# Side-chain replacements in an antibody Fv modelled against RbcX

## The starting interface

The starting design was an antibody Fv positioned against a largely helical surface of the chaperonin-like RbcX protein from Streptophyta. All structures and binding outcomes were computer predictions, not measurements.

Target sequence: MFVPGFGEKSPEAKAADSLHNFFTFTALKIVLSQLQSYNPDAYKDLMEFAQKSPLKDGDEFVHQLMRVSPQHKTLAMRILEVRSAYASEDFEWDNVQKLSKKRMEESNTKVLREFLQQSSGMS

Starting design: VH: DVQLKQSGPGLVQPSQSLSITCTVSGFRSPLPVIHWVRQSPGKGLEWLGVIFSDDSKSYNAAFISRLTISKDNSKSQVFFKMNSLQANDTGIYYCGRDRVGRPMAYWGQGTSVTVSS VL: DIQMTQTTSSLSASLGDRVTISCRASQDVDDRFNWYQQKPDGTVKLLIYYASGLNSGVPSRFSGSGSGTDYSLTISNLEQEDIATYFCQQNLKAPPTFGGGTKLEIK

Co-folded model of the target and the binder:
Amino acid sequence: MFVPGFGEKSPEAKAADSLHNFFTFTALKIVLSQLQSYNPDAYKDLMEFAQKSPLKDGDEFVHQLMRVSPQHKTLAMRILEVRSAYASEDFEWDNVQKLSKKRMEESNTKVLREFLQQSSGMS
Amino acid sequence: DVQLKQSGPGLVQPSQSLSITCTVSGFRSPLPVIHWVRQSPGKGLEWLGVIFSDDSKSYNAAFISRLTISKDNSKSQVFFKMNSLQANDTGIYYCGRDRVGRPMAYWGQGTSVTVSS
Amino acid sequence: DIQMTQTTSSLSASLGDRVTISCRASQDVDDRFNWYQQKPDGTVKLLIYYASGLNSGVPSRFSGSGSGTDYSLTISNLEQEDIATYFCQQNLKAPPTFGGGTKLEIK
Repeated sequence: MFVPGFGEKSPEAKAADSLHNFFTFTALKIVLSQLQSYNPDAYKDLMEFAQKSPLKDGDEFVHQLMRVSPQHKTLAMRILEVRSAYASEDFEWDNVQKLSKKRMEESNTKVLREFLQQSSGMS
Repeated sequence: DVQLKQSGPGLVQPSQSLSITCTVSGFRSPLPVIHWVRQSPGKGLEWLGVIFSDDSKSYNAAFISRLTISKDNSKSQVFFKMNSLQANDTGIYYCGRDRVGRPMAYWGQGTSVTVSS
Repeated sequence: DIQMTQTTSSLSASLGDRVTISCRASQDVDDRFNWYQQKPDGTVKLLIYYASGLNSGVPSRFSGSGSGTDYSLTISNLEQEDIATYFCQQNLKAPPTFGGGTKLEIK
């Protein structure tokens, strides 16, 4: 249950945070792929940073990246732009909703069926 | 609708400069990645260069001495300038925009350039 | 530079046919491989990205396959609007490079 004023986020806000992190690290992978092709020096620098950094909180990752150097700040800005573009242009929001609902229905049916088979089917 | 509209002259004298403007519309975000490619009878499709959202650039080594790519984000425009054109620079010049994960997903209409004496 | 070879420069086929266009890279491109369609009027579209990903708005009769150095574009159930030149491209290493193109005609 969400309680205003106690710092606890609503379930939807927590889910949005998870998607936000997913978009951030997906954007990192996309930027790395671009740099690998067009700017190998920047690729090496960003990869070294990413290998040494926790890939948990997307905004914290970007904030720490901005503080490394002016060149890293530029890469961080690019990650933010790619994150926004991916979320708005390429991510299939409706399909994710459909897949999640289908996965839940299939899993619920499987779990219940296995329980009922164990309980009655000792057959 | 996403559009890349190109403007610039079609006939160029030898040793003159070519300037083409690519105007991007139909997007809300800034110009993230814009490539320039040309097509010529002798060499087919050739990549010329790219400008990224952070203004970093990469040029084909064969053109780096005479090619400049720049942009104006407030106008959603990318500028292509190539100096010292010769007859073998005759061809069709395209700008192209990446979609995330999809190289040159959108192309301009092309600018036909003829270099004649 | 990575060289991209399309050995078939011109191909004729009938409506409804299944057509395969091949392209070979001079070295492994790790699926950083794309297909473009150029119509006779000069308009160019991305068809396939990352070897097999179908771009938005491209009919499902188009498909890409292959890996390493050898890649193919397949058009099933060929239609009149598929008259075009098809170019492969690698974008693993700059400069990105294109194949010479395969011009497809309907007989």

Residues are numbered sequentially along each chain. Target Y38 lay among heavy-chain H35, W47, V50, F52 and S58 and light-chain A94 and P96. Beside it, target S37 formed hydrogen bonds with light-chain R32 and the backbone of light-chain N91, L92 and A94. Heavy-chain D54, R97 and R99 made salt bridges to target R78, E89 and D90, respectively. This design was the first baseline, the running best against which each variant was compared.

## The salt bridges and the surroundings of target S37 and Y38

According to the prediction, heavy-chain S29T, S53K, S58R and R99D together made the binder far worse at holding the target. In the baseline, S53 had hydrogen-bonded to target E81 and S58 had rested against target Y38; the variant could not be placed reliably. R99D may have turned attraction to target D90 into repulsion, but its effect was not isolated.

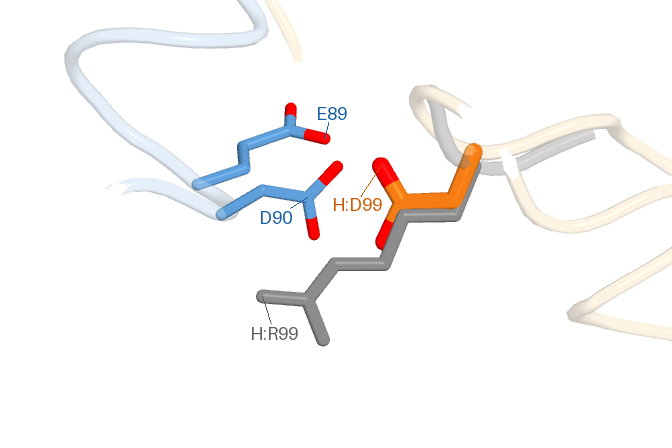
Heavy-chain R99D is overlaid on the earlier pose near target E89 and D90, with the old side chain gray, the new one orange and target residues blue. Here and below, any dashes link polar atoms that lie close in one sampled model; only those that persist from model to model count as bonds in the text.

With heavy-chain D54E and R102G plus light-chain N91W and A94K, predicted engagement of the target waned sharply. No dependable binding mode remained. Larger side chains could have disturbed the bridge to target R78 or the backbone bonds to target S37, although no single replacement could be blamed.

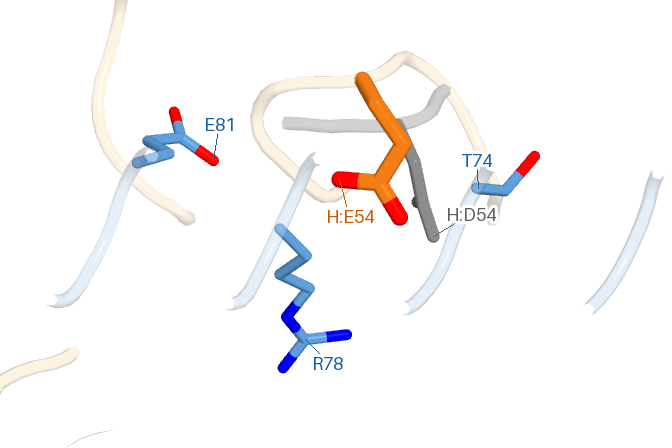
Heavy-chain D54E is shown with target T74, R78 and E81.

The next variant carried heavy-chain F52Y alone, which greatly worsened modelled binding. F52 had packed against target Q34, Y38 and R78, whereas the tyrosine variant had no well-defined position. Tyrosine adds only a hydroxyl, suggesting that this site lacked room or a suitable partner for it.

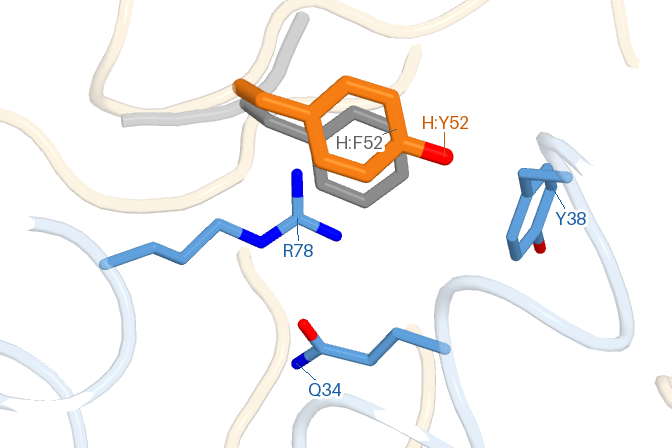
Heavy-chain F52Y is overlaid on the earlier pose beside target Q34, Y38 and R78.

Combining heavy-chain F27Y and R97W with light-chain N91Q and L92V pushed computed binding steeply downward. Both heavy-chain residues had contacted target E89, and both light-chain residues had bonded to target S37 through their backbone. The new arrangement was uncertain, and loss of the R97 charge was only one plausible cause.

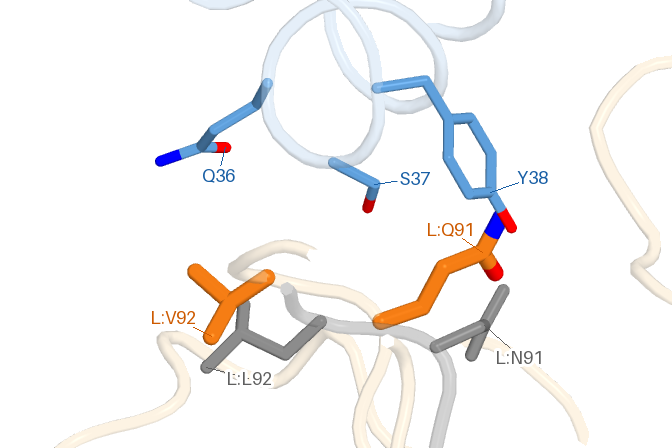
Light-chain N91Q and L92V are shown with target Q36, S37 and Y38.

Once the binder acquired light-chain R32S, the complex was predicted to be far less stable. R32 had hydrogen-bonded to target S33, including its backbone, and to S37. Serine was probably too short to reach these partners, though no trustworthy pose was available to confirm this.

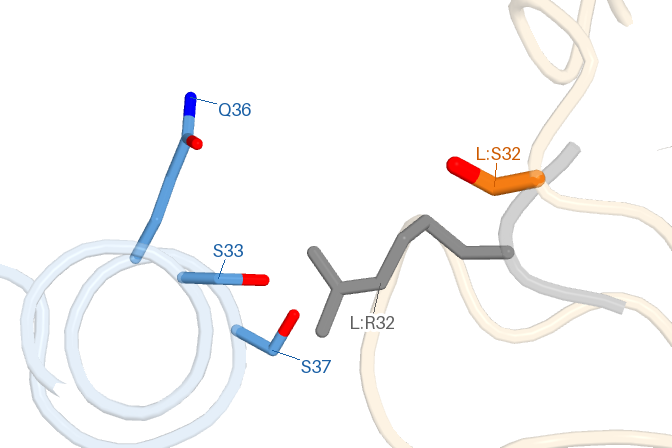
Light-chain R32S is shown with target S33, Q36 and S37.

In the prediction, heavy-chain V50K, F52Q and R99H with light-chain L92S left the binder much less able to hold the target. Its placement was unresolved. The set put polar groups where V50 and F52 had enclosed target Y38 and removed the arginine paired with target D90; either change could have contributed.

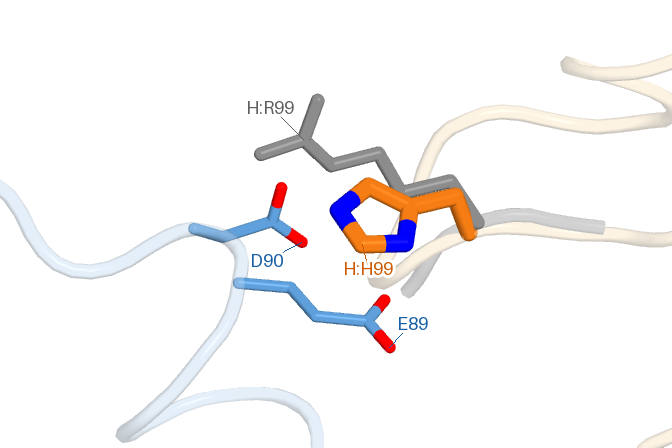
Heavy-chain R99H is overlaid on the earlier pose near target E89 and D90.

For the variant bearing heavy-chain F52K, S53T and R99H and light-chain A94L, modelled engagement fell markedly. The original residues had contacted target Y38, E81 and D90, among others, and no convincing complex emerged without them. Lysine near target R78 may have been unfavorable. The starting design remained the baseline.

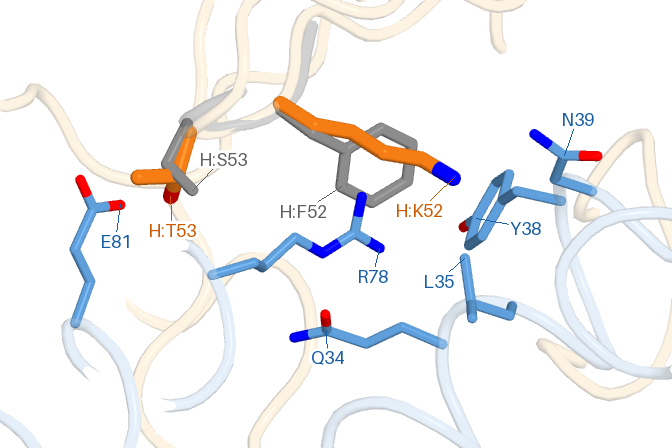
Heavy-chain F52K and S53T are overlaid on the earlier pose near target Q34, Y38, R78 and E81.

## Heavy-chain contacts with target E81 and Y38

Heavy-chain L31Y and S58A formed the next variant, which improved predicted binding. L31 had made no lasting contact, whereas Y31 lay against target E81. A58 kept the packing that serine had provided on target Y38. The added aromatic contact was the likelier explanation, but the replacements were not separated, and both entered the baseline.

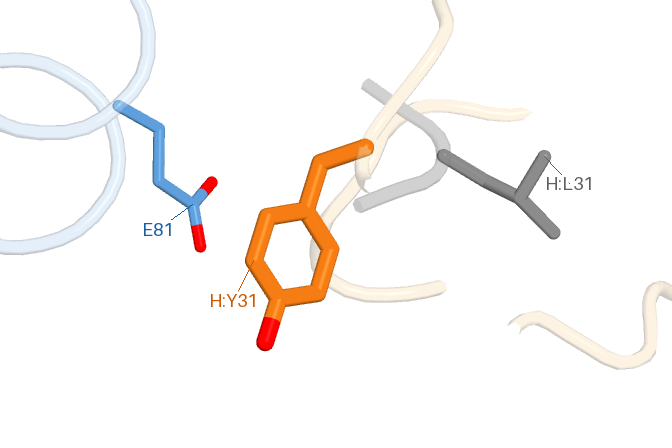
Heavy-chain L31Y is shown with target E81.

Heavy-chain Y31F drove computed binding far downward. The tyrosine's packing on target E81 gave way to an uncertain pose, and Y31 was retained. The hydroxyl apparently mattered for an aromatic residue here, yet leucine had supported a pose without one, so the contacts did not explain the size of the loss.

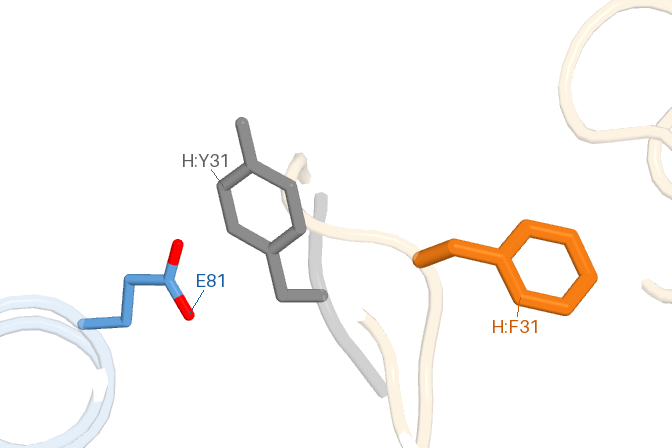
Heavy-chain Y31F is shown with target E81.

## CDR-L3 and CDR-H3

When the binder acquired light-chain P96D, the modelled complex became far more stable. Proline had only packed against target Y38; aspartate preserved that contact and added a hydrogen bond. A carboxylate is a good acceptor for a tyrosine hydroxyl, and this pairing presumably outweighed the loss of a bond between light-chain R32 and target S33. The variant became the baseline.

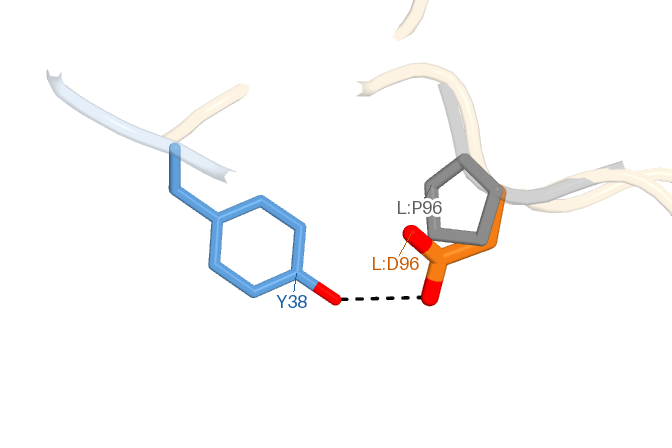
Light-chain P96D is shown with target Y38.

As modelled, heavy-chain F27N, R99T and V100M with light-chain L92S made the binder worse at holding the target. T99 still touched target D90 but lacked the salt bridge and the bond to the E89 backbone. M100 kept contact with target Y86 while exchanging I30 and A85 for D90. S92 lost the backbone bond to target S37, and position 27 only grazed target E89 before and after. The lost polar contacts may have been responsible, and the set was not kept.

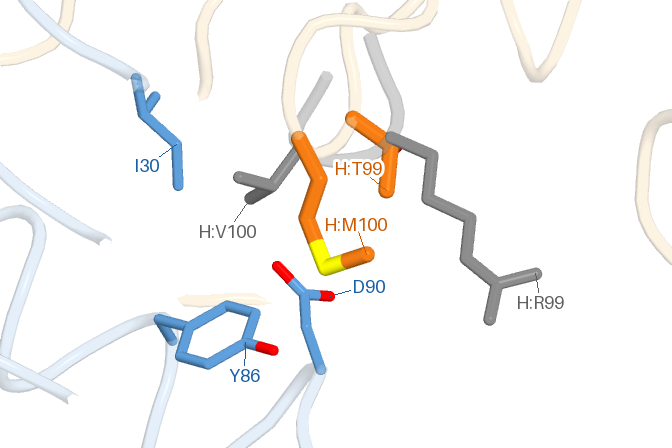
Heavy-chain V100M and R99T are shown near target I30, Y86 and D90, with the old binder overlaid on the new pose.

## CDR-H2 and the periphery

With heavy-chain S56E, R102N and M104I and light-chain G53W, predicted engagement intensified. S56 had hydrogen-bonded to target R78; the longer, charged E56 formed a salt bridge there and also bonded to target N39. N102 gave up a bridge that R102 had made to target D90 in the baseline, while positions 104 and 53 had no persistent target contact. S56E offered the most direct explanation, although it was not tested alone. All four were carried forward.

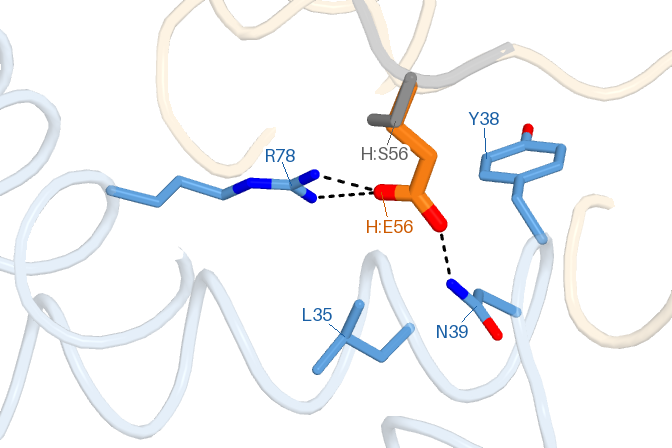
Heavy-chain S56E is shown with target L35, Y38, N39 and R78.

Next came heavy-chain S53Q, which severely worsened expected binding. Serine had hydrogen-bonded to target E81, whereas glutamine merely brushed Q34, R78, E81 and V82. Heavy-chain S29 and Y31 also lost their bonds to target E89 and Q34, respectively, suggesting that the longer side chain displaced neighboring CDR-H1. S53 was retained.

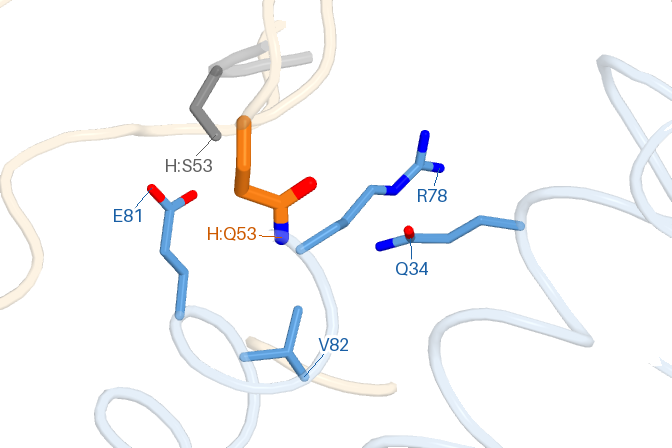
Heavy-chain S53Q is shown with target Q34, R78, E81 and V82.

Light-chain D30K moved predicted binding essentially nowhere. Neither side chain contacted the target consistently, which probably explained why the charge reversal was tolerated. The baseline was unchanged.

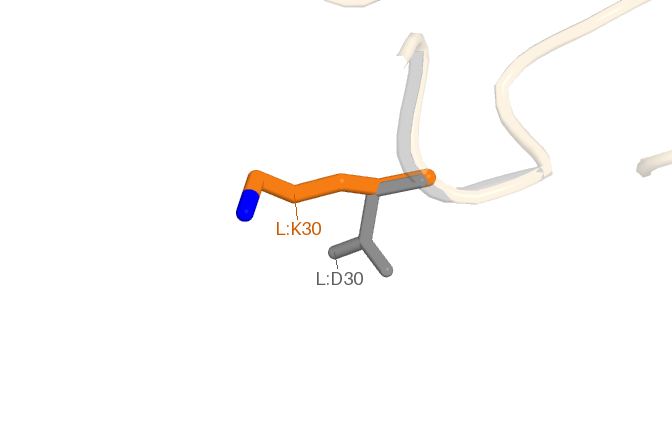
Light-chain D30K is shown, with no target residue near enough to draw.

## The resulting interface

The best design carried heavy-chain L31Y, S56E, S58A, R102N and M104I and light-chain G53W and P96D. Its interface was modelled with confidence, and its predicted binding was far better than at the start.

Final design: VH: DVQLKQSGPGLVQPSQSLSITCTVSGFRSPYPVIHWVRQSPGKGLEWLGVIFSDDEKAYNAAFISRLTISKDNSKSQVFFKMNSLQANDTGIYYCGRDRVGNPIAYWGQGTSVTVSS VL: DIQMTQTTSSLSASLGDRVTISCRASQDVDDRFNWYQQKPDGTVKLLIYYASWLNSGVPSRFSGSGSGTDYSLTISNLEQEDIATYFCQQNLKAPDTFGGGTKLEIK

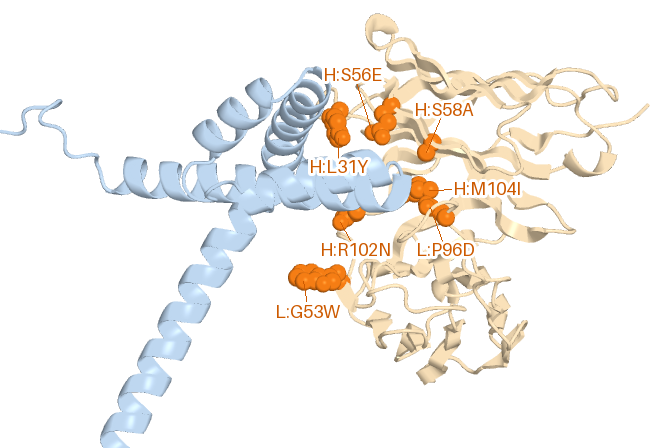
The whole final complex is shown with the target pale blue, the binder pale orange and side chains that differ from the start as orange spheres.

The predictions favored enclosing target Y38 with nonpolar side chains, including heavy-chain V50 and F52, while supplying a hydrogen-bond acceptor at light-chain 96. Target S37 was held by the CDR-L3 backbone and a long donor, arginine, at light-chain 32. The favored heavy chain matched the target's charges, with acids at 54 and 56 facing R78 and arginines at 97 and 99 facing E89, D90 and E92, although that evidence came from combined replacements. It also had a small hydroxyl side chain at 53 for target E81, and a tyrosine at 31 that bonded to target Q34 and covered E81, V82 and A85.

The clearest changes to avoid, by the same predictions, were adding a hydroxyl to heavy-chain F52, removing it from heavy-chain Y31, lengthening heavy-chain S53 and shortening light-chain R32.